Antibody Fv variants against a Legionellales carrier domain-containing protein

The target is a carrier domain-containing protein from Legionellales, possibly a single domain of it: MKHNLTEKIKNALIKVLNLDSNKNIISTTRLKEDLGLDSMSSLTFLMALEESIIGFIVDPETLESNHLETLDTITEYVLLQLKEAKDVYY

The starting Fv, numbered sequentially along each chain: VH: QVQLQQSGAELVRPGTSVKVSCKASGYTFTDYDMQWIKQRPGQGLEWIGVIIPAKDYTDYNANFKGKATLTADKSSSIVYMQLSSLTSDDSAVYFCARDLDPRLAIIGYWGQGTTLTVSS VL: DVVMTQTPLSLPVSLGDQASISCSSSQSSFPIKPYLLLHWYLQKPGQSPKLLIYKAIKRFSGVPDRFSGSGSGTYFTLKISRVEAEDLGVYFCSQPKKYLTTFGGGTKLEIK

The two are predicted to dock like this:
Amino acid sequence: MKHNLTEKIKNALIKVLNLDSNKNIISTTRLKEDLGLDSMSSLTFLMALEESIIGFIVDPETLESNHLETLDTITEYVLLQLKEAKDVYY
Amino acid sequence: QVQLQQSGAELVRPGTSVKVSCKASGYTFTDYDMQWIKQRPGQGLEWIGVIIPAKDYTDYNANFKGKATLTADKSSSIVYMQLSSLTSDDSAVYFCARDLDPRLAIIGYWGQGTTLTVSS
Amino acid sequence: DVVMTQTPLSLPVSLGDQASISCSSSQSSFPIKPYLLLHWYLQKPGQSPKLLIYKAIKRFSGVPDRFSGSGSGTYFTLKISRVEAEDLGVYFCSQPKKYLTTFGGGTKLEIK
Repeated sequence: MKHNLTEKIKNALIKVLNLDSNKNIISTTRLKEDLGLDSMSSLTFLMALEESIIGFIVDPETLESNHLETLDTITEYVLLQLKEAKDVYY
Repeated sequence: QVQLQQSGAELVRPGTSVKVSCKASGYTFTDYDMQWIKQRPGQGLEWIGVIIPAKDYTDYNANFKGKATLTADKSSSIVYMQLSSLTSDDSAVYFCARDLDPRLAIIGYWGQGTTLTVSS
Repeated sequence: DVVMTQTPLSLPVSLGDQASISCSSSQSSFPIKPYLLLHWYLQKPGQSPKLLIYKAIKRFSGVPDRFSGSGSGTYFTLKISRVEAEDLGVYFCSQPKKYLTTFGGGTKLEIK
């Protein structure tokens, strides 16, 4: 599940930022400094994740700037939101 | 088809209480939260409060504490708002509204509104 | 407290015109957060408000693509590329904080 999730996140970054499909994106890759993510592309990127990851919704109350620092930090934020969705519905 | 059907217009005297209903259909009632919004004639929109039926939880705008009381009947899928100690300032249209998603406070669906007129 | 300021208060138009309605928030935060919180509603005469655009740029189901939202910092714009008679009414922006929603004062889109 986490491996598939990470691949969906990488694919969204490649698509939103028009990166080469061969771009090496690893857990420590910095989204702004290494890939060029900015405010508007961040919004587009998060919306692409909501469309591709079933059950994922960005919660403005929990989203912080550090969640958009690296592939790992955004992946962990997505996992957190998927777990919290279960808690709300149970 | 999400639908929120509100009770009809009310004409009431100052100092009394009134209870407005909002019947929900087209979705699982306990999966979503219900909010209430006030609109005075020619004026903007003012948030009153929220009820979360699944948790028996309510929260209110400070301006409406002691004025508005929200309750729910889960078996009939109805939310009620009671307004107490009515004055002419309470004359307005009142809307119930459901969030778009239970995890977000985005108002997605609105009832048709209930007009309240408080006159002596 | 969040203050939402809408301009103009009234926007007279002819059918087929472009229209632009603005909304600003008194708060600042990290750049993407105000966008996620900014929503637009249309209240047609005699009707309840209806969700039009949420998260600053996303059209709600059934909203025509002549409506578009954009933003810069804490300043947000709703544009209508060609105004139709069904678009007339009062437009409200809003930002929630948890559930407590602050609405802008409204912009009336009207003929002439």

All structures and binding effects here are computer predictions, not measurements.

The first variant pairs heavy-chain R103V with light-chain F30N. Arg103, in CDR-H3, hydrogen-bonds to the backbone of target Gly55 and lies against Ile57 and Tyr89, while Phe30, in CDR-L1, covers target Leu63, Glu64 and Ser65. The predicted effect on binding, judged against the starting design, is a reduction. No reliable complex emerges. Both replacements are smaller, so lost reach is a plausible cause.

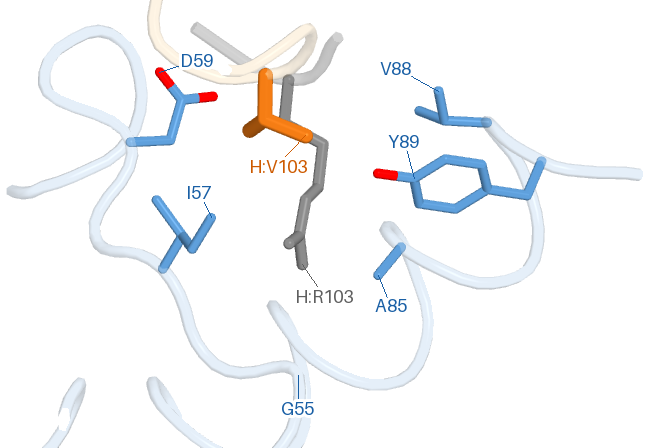
Heavy-chain R103V, overlaid on the earlier pose near target Gly55, Ile57 and Tyr89, with the old side chain gray, the new one orange and target residues blue. Throughout, dashed lines are the polar contacts of just the one model drawn; the text follows the consensus of the predictions, so the two can differ.

Next comes light-chain P31Y/A56L. Pro31 only grazes target Ser39, and Ala56, in CDR-L2, has no lasting contact. The prediction is that the pair leaves affinity much higher, and this variant becomes the incumbent. Tyr31 rests on Ser39, and Leu56 reaches target Met40 and Leu43. Light-chain Tyr35 also gains Ser39 and light-chain Lys58 forms a salt bridge with target Glu50, while heavy-chain Pro102 leaves target Tyr89. Burying more of the greasy target helix probably helps, though neither mutation is isolated.

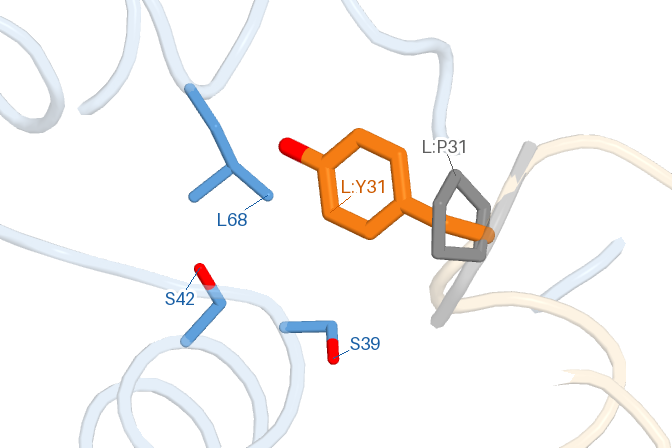
Light-chain P31Y beside target Ser39, Ser42 and Leu68.

Heavy-chain L104V is combined with light-chain I32G/K33T. Leu104 touches target Ile57, Ile32 sits against target Ser42, Leu43 and Leu68, and Lys33 lies on target Pro60. So mutated, the antibody is expected to bind far less strongly. Its placement becomes uncertain, perhaps because all three changes remove nonpolar surface and glycine also loosens CDR-L1.

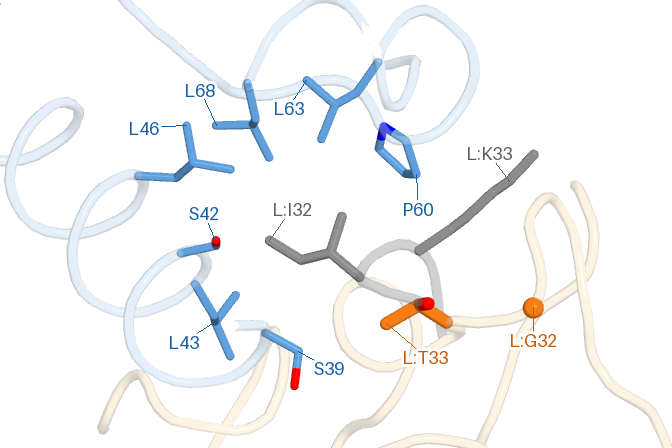
Light-chain I32G/K33T, overlaid on the earlier pose near target Ser42, Leu43, Pro60 and Leu68.

Heavy-chain R103M/L104V with light-chain K33M alters both residues touching target Ile57, plus the lysine on target Pro60. The computed effect relative to the incumbent is a large reduction, with no dependable binding mode. Methionine keeps a long chain but drops the positive charge, which may matter beside an acidic target loop. The shorter valine could equally be responsible.

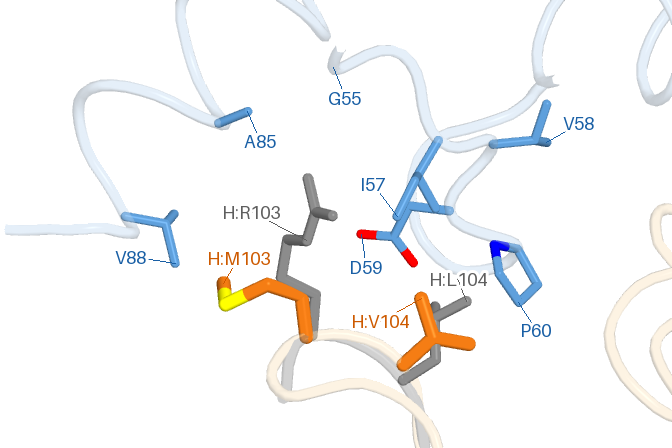
Heavy-chain R103M/L104V, overlaid on the earlier pose near target Ile57, Val58 and Asp59.

Heavy-chain R103H with light-chain K58R changes a contact with target Ile57 and the lysine that lies on target Met47 and pairs with Glu50. It would seem from the model that affinity ends up much lower. The complex is poorly defined. Arginine preserves the charge at 58, so its bulkier tip or the shorter, mostly neutral histidine may be the difficulty.

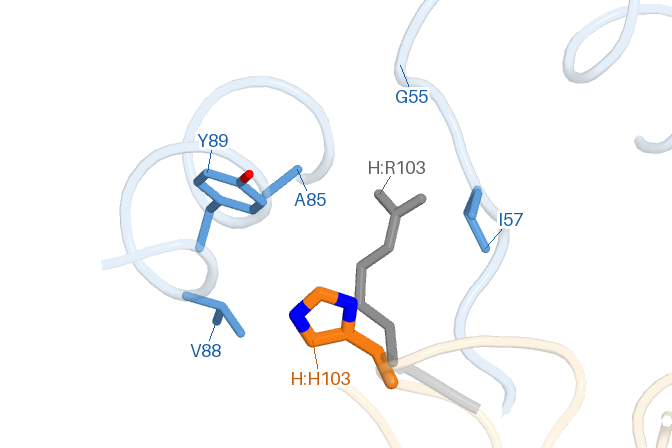
Heavy-chain R103H, overlaid on the earlier pose near target Gly55 and Ile57.

Light-chain F30E/Y35R replaces two aromatics. Phe30 covers target Leu63, Glu64 and Ser65, and Tyr35 hydrogen-bonds to target Ser39 while contacting Met40 and Leu43. With these mutations, predicted binding is far weaker, and the Fv finds no clear position. Glutamate would likely repel target Glu64, and arginine would bring charge onto a hydrophobic patch.

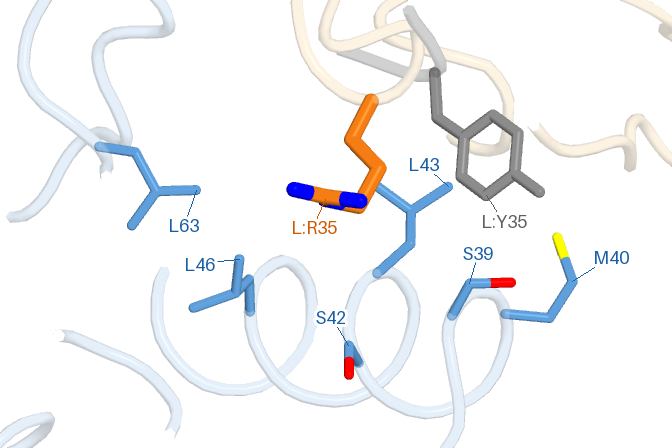
Light-chain Y35R, overlaid on the earlier pose near target Ser39, Met40 and Leu43.

Heavy-chain R103L accompanies light-chain Y35R/L56I. Arg103 touches target Ile57, and Tyr35 and Leu56 share target Met40 and Leu43. The modelled effect on binding is a steep reduction. Without a trustworthy structure the cause is open, although arginine at 35 again puts a charge where a ring met nonpolar side chains.

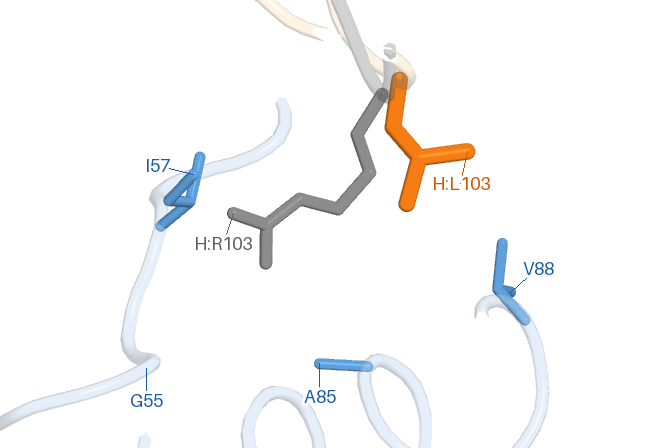
Heavy-chain R103L, overlaid on the earlier pose near target Gly55 and Ile57.

Light-chain K33N/L56I changes the lysine on target Pro60 and the leucine on target Met40 and Leu43. These mutations appear to leave predicted affinity far lower, with the docking unresolved. Asparagine lacks lysine's length and charge. Isoleucine branches closer to the backbone than leucine and may fit differently despite being just as greasy.

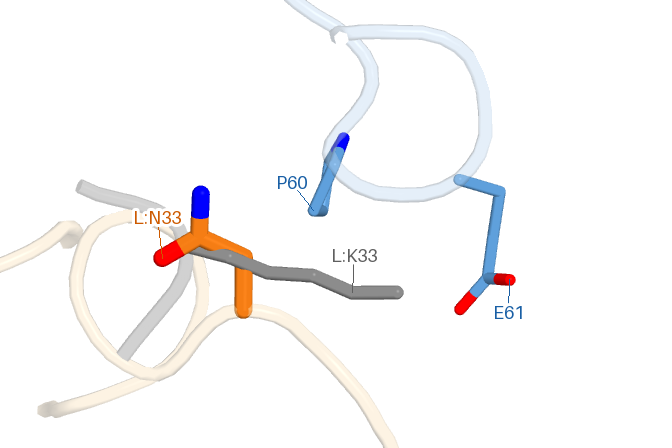
Light-chain K33N, overlaid on the earlier pose near target Pro60 and Glu61.

Heavy-chain R103Y with light-chain Y35P replaces the arginine on target Ile57 and the tyrosine on target Ser39, Met40 and Leu43. This antibody is predicted to bind much less strongly. No convincing arrangement is found. Proline removes the aromatic ring and restricts the backbone, which could disturb CDR-L1 whatever happens at 103.

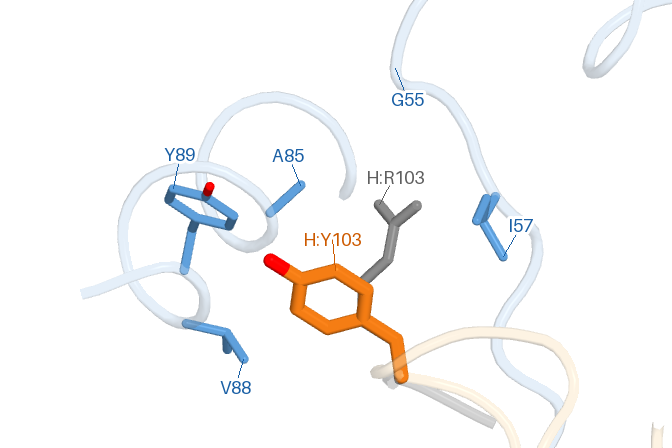
Heavy-chain R103Y, overlaid on the earlier pose near target Gly55, Ile57 and Tyr89.

Light-chain Y31P/P34L/L37N restores the original proline at 31 and changes two nearby residues. Tyr31 rests on target Ser39, Pro34 has no steady contact, and Leu37 touches target Pro60. The predicted effect is an improvement, and all three mutations pass into the new incumbent. Pro31 just brushes Ser39, Leu34 makes no persistent contact, and Asn37 keeps Pro60. Light-chain Lys33 gains a salt bridge with target Glu64, while light-chain Lys58 loses its bridge with target Glu50. The contacts do not clearly explain the gain, though moving the proline may reshape the loop. Tyr31 is evidently dispensable here.

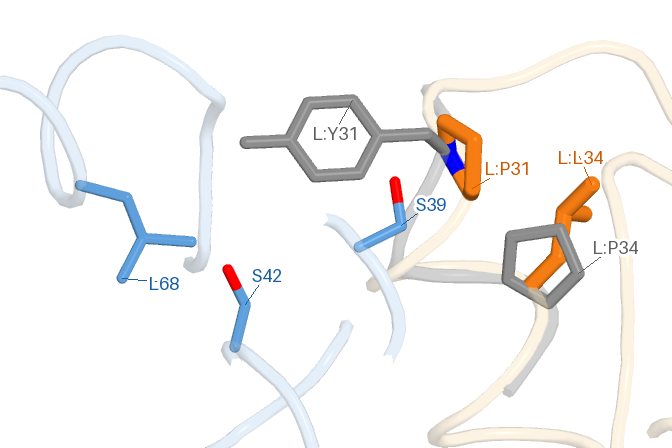
Light-chain Y31P/P34L near target Ser39, Ser42 and Leu68.

Heavy-chain L104R is joined by light-chain L36P. Leu104 contacts target Ile57, and Leu36 spans target Leu43, Val58 and Pro60. It would seem that computed affinity falls sharply, and the interface cannot be placed with confidence. Charge probably suits Ile57 poorly, and proline would give up a leucine that links the target's helix and loop.

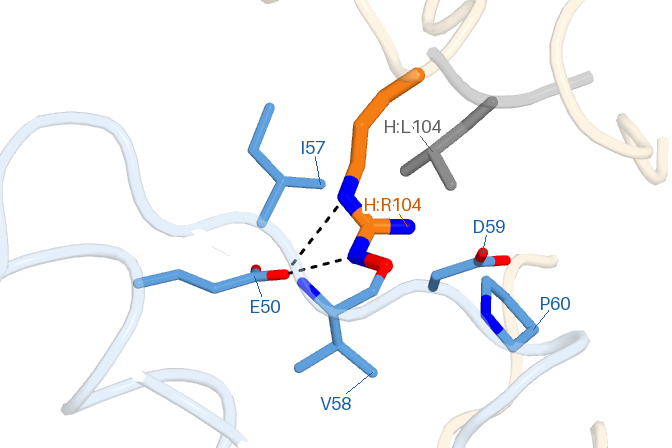
Heavy-chain L104R near target Glu50, Ile57 and Asp59.

Heavy-chain A105P with light-chain Y35F changes an alanine with no regular target contact and the tyrosine on target Ser39, Met40 and Leu43. With this pair the antibody is expected to bind more strongly, and it takes over as incumbent. Phe35 keeps all three contacts, so the hydroxyl appears unnecessary. Pro105 makes no steady contact but might stiffen CDR-H3. Either mutation could supply the gain.

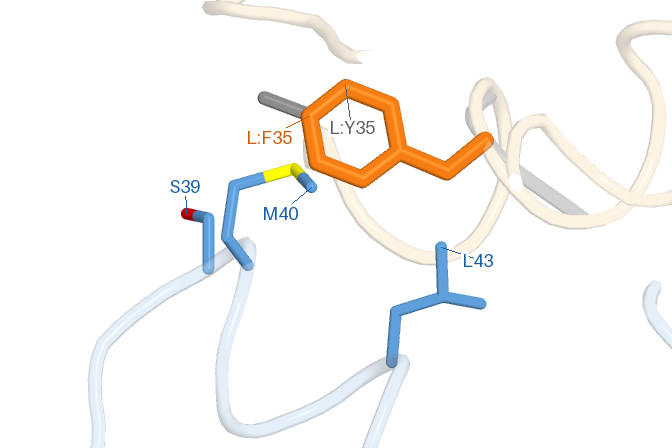
Light-chain Y35F against target Ser39, Met40 and Leu43.

Light-chain K33W/K58H/K98H replaces three lysines. Lys33 lies on target Pro60, Lys58 lies on target Met47, and Lys98, in CDR-L3, skims target Glu61. Judged against the incumbent, the predicted effect is a large reduction. Trp33 keeps Pro60 and hydrogen-bonds to Glu61, and His98 settles against Glu61, but His58 loses Met47. Light-chain Ile32 trades target Leu68 for Leu63. The lost Met47 contact and the loss of positive charge facing an acidic surface may outweigh the new interactions.

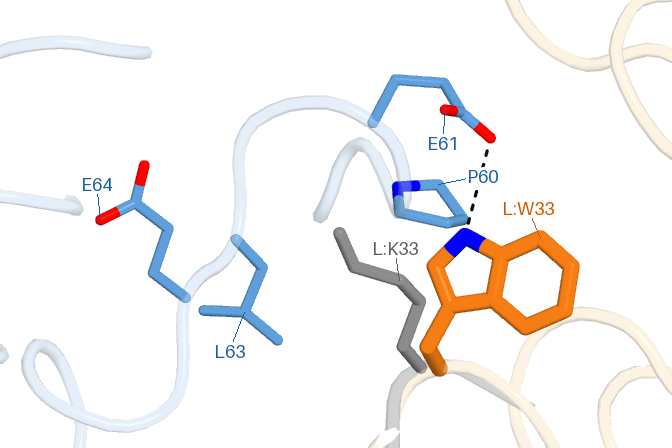
Light-chain K33W near target Pro60, Glu61 and Glu64.

Light-chain F30Q/I32F moves the aromatic ring along CDR-L1. Phe30 covers target Leu63, Glu64 and Ser65, and Ile32 touches target Ser39, Ser42 and Leu68. The prediction leaves affinity lower. Phe32 takes over the former Phe30 contacts and keeps Leu68, but gives up Ser39 and Ser42. Gln30 scarcely reaches Ser65, and light-chain Lys33 comes off target Pro60. One ring apparently cannot do the work of both original residues.

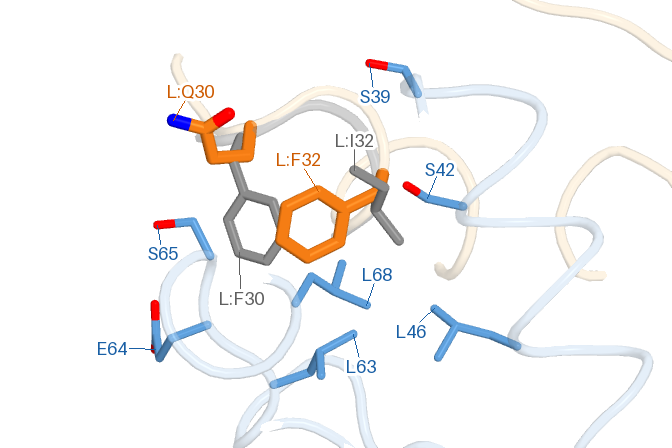
Light-chain F30Q/I32F near target Leu63, Glu64, Ser65 and Leu68.

Heavy-chain R103S is paired with light-chain P31Y. In this incumbent, Arg103 hydrogen-bonds to the target Gly55 backbone and touches Ile57, while Pro31 grazes target Ser39. The resulting antibody is modelled to bind far less strongly, with no well-defined orientation. Serine is probably too short for arginine's contacts. Tyr31 was tolerated earlier, but the loop has since changed, so it may contribute too.

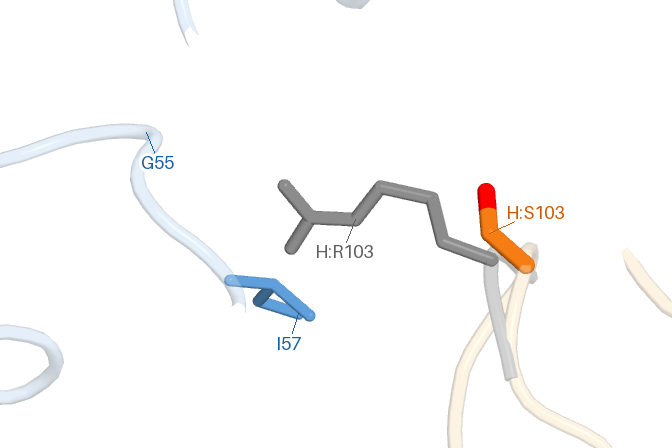
Heavy-chain R103S, overlaid on the earlier pose near target Gly55 and Ile57.

Light-chain L56D/K58M alters CDR-L2, where Leu56 contacts target Met40 and Leu43 and Lys58 contacts target Met47. The computed effect on binding is a major reduction. Asp56 keeps only Leu43, Met58 stays on Met47, and the Fv shifts. Light-chain Phe35, Leu36 and Lys98 pick up target Leu46, Met47 and Glu61 respectively. Light-chain Phe30 loses target Leu63 and Glu64, and light-chain Ile32 loses target Ser39. A carboxylate on the hydrophobic helix face is a likely cost, as is removing a positive charge near target Glu50.

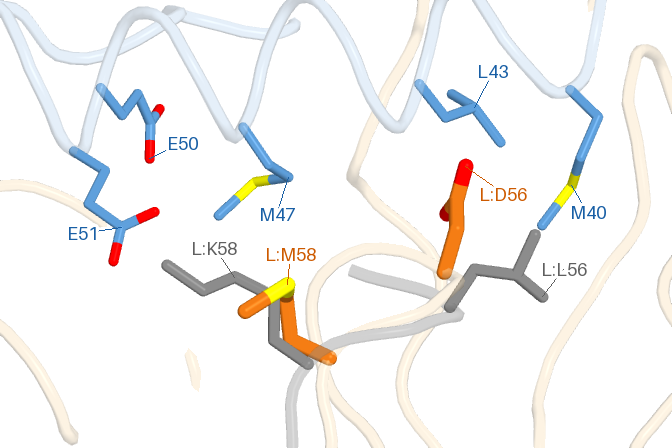
Light-chain L56D/K58M near target Met40, Leu43, Met47 and Glu50.

Heavy-chain R103H with light-chain F35L changes the arginine on target Gly55 and Ile57 and the ring on target Ser39, Met40 and Leu43. It would seem that modelled affinity is left lower. His103 loses the hydrogen bond and hardly meets Ile57, and Leu35 retains only Ser39. Light-chain Ile32 moves from target Ser39 toward Leu43, Leu46 and Leu63. Both replacements appear too short to maintain the old contacts.

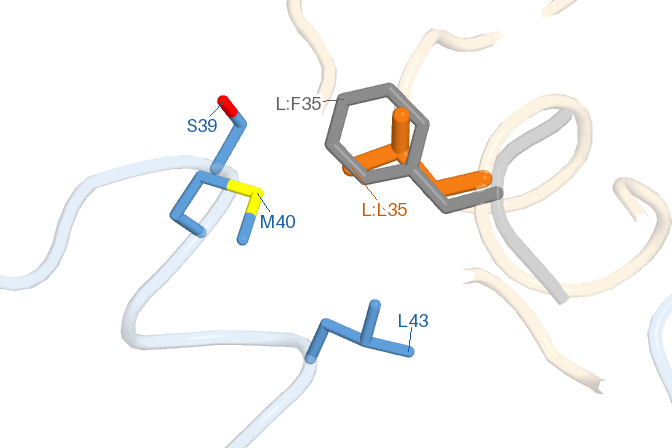
Light-chain F35L near target Ser39, Met40 and Leu43.

Heavy-chain L104I with light-chain N37D changes the residues touching target Ile57 and Pro60, respectively. So mutated, the antibody is predicted to bind about as strongly, and the incumbent stays. Both contacts survive, although Asp37 sits near the like charge of target Glu61. Both swaps conserve size, which may explain the tolerance, though opposing effects could also cancel.

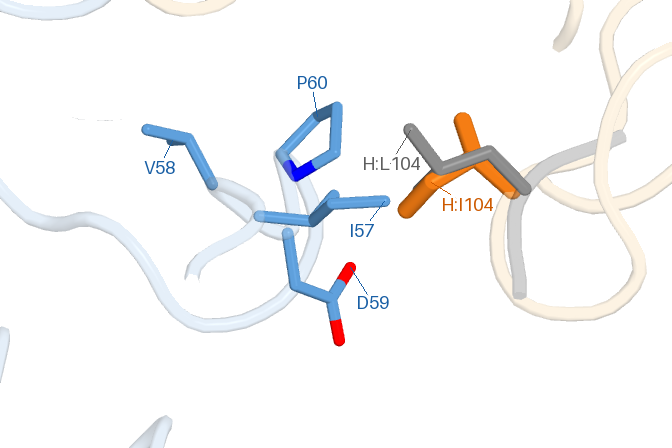
Heavy-chain L104I near target Ile57, Val58 and Pro60.

The best design overall carries heavy-chain A105P and light-chain P34L/Y35F/L37N/A56L. It has a confidently modelled interface and is predicted to bind far better than the start: VH: QVQLQQSGAELVRPGTSVKVSCKASGYTFTDYDMQWIKQRPGQGLEWIGVIIPAKDYTDYNANFKGKATLTADKSSSIVYMQLSSLTSDDSAVYFCARDLDPRLPIIGYWGQGTTLTVSS VL: DVVMTQTPLSLPVSLGDQASISCSSSQSSFPIKLFLNLHWYLQKPGQSPKLLIYKLIKRFSGVPDRFSGSGSGTYFTLKISRVEAEDLGVYFCSQPKKYLTTFGGGTKLEIK

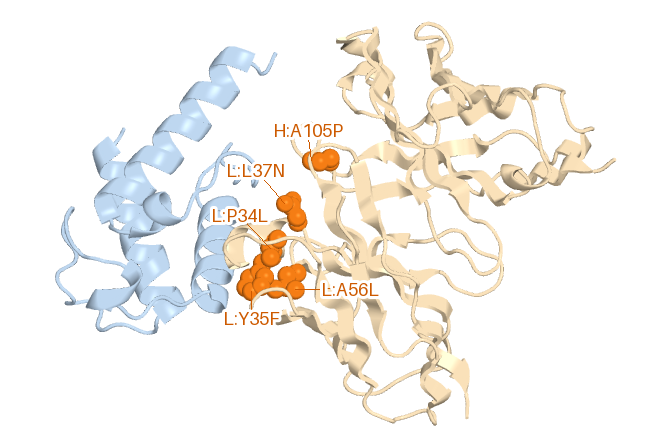
The final complex, with the target pale blue, the Fv pale orange and side chains that differ from the start as orange spheres.

The predictions favor hydrophobic coverage of the target helix bearing Met40, Leu43 and Met47, supplied by the light chain. That means an aromatic ring at 35, leucine at 56, and the retained Leu36 and Ile57. Light-chain Phe30 and Ile32 extend the coverage to target Leu63, Ser65, Ser42 and Leu68. Near the acidic residues, the predictions favor light-chain lysines: Lys33 on target Pro60, Lys58 on target Met47, and Lys55, never varied, paired with target Glu50. Around target Gly55 and Ile57, they favor heavy-chain Arg103, with leucine or isoleucine at 104.

The changes to avoid are charge at light-chain 35 or 56 or heavy-chain 104, proline at light-chain 35 or 36, and small or polar replacements for light-chain Phe30 and Ile32. Every variant replacing heavy-chain Arg103 or light-chain Lys33, Leu56 or Lys58 also has weaker predicted binding, even when the swap is conservative. Because the mutations always come in groups, these preferences are inferences from recurring patterns.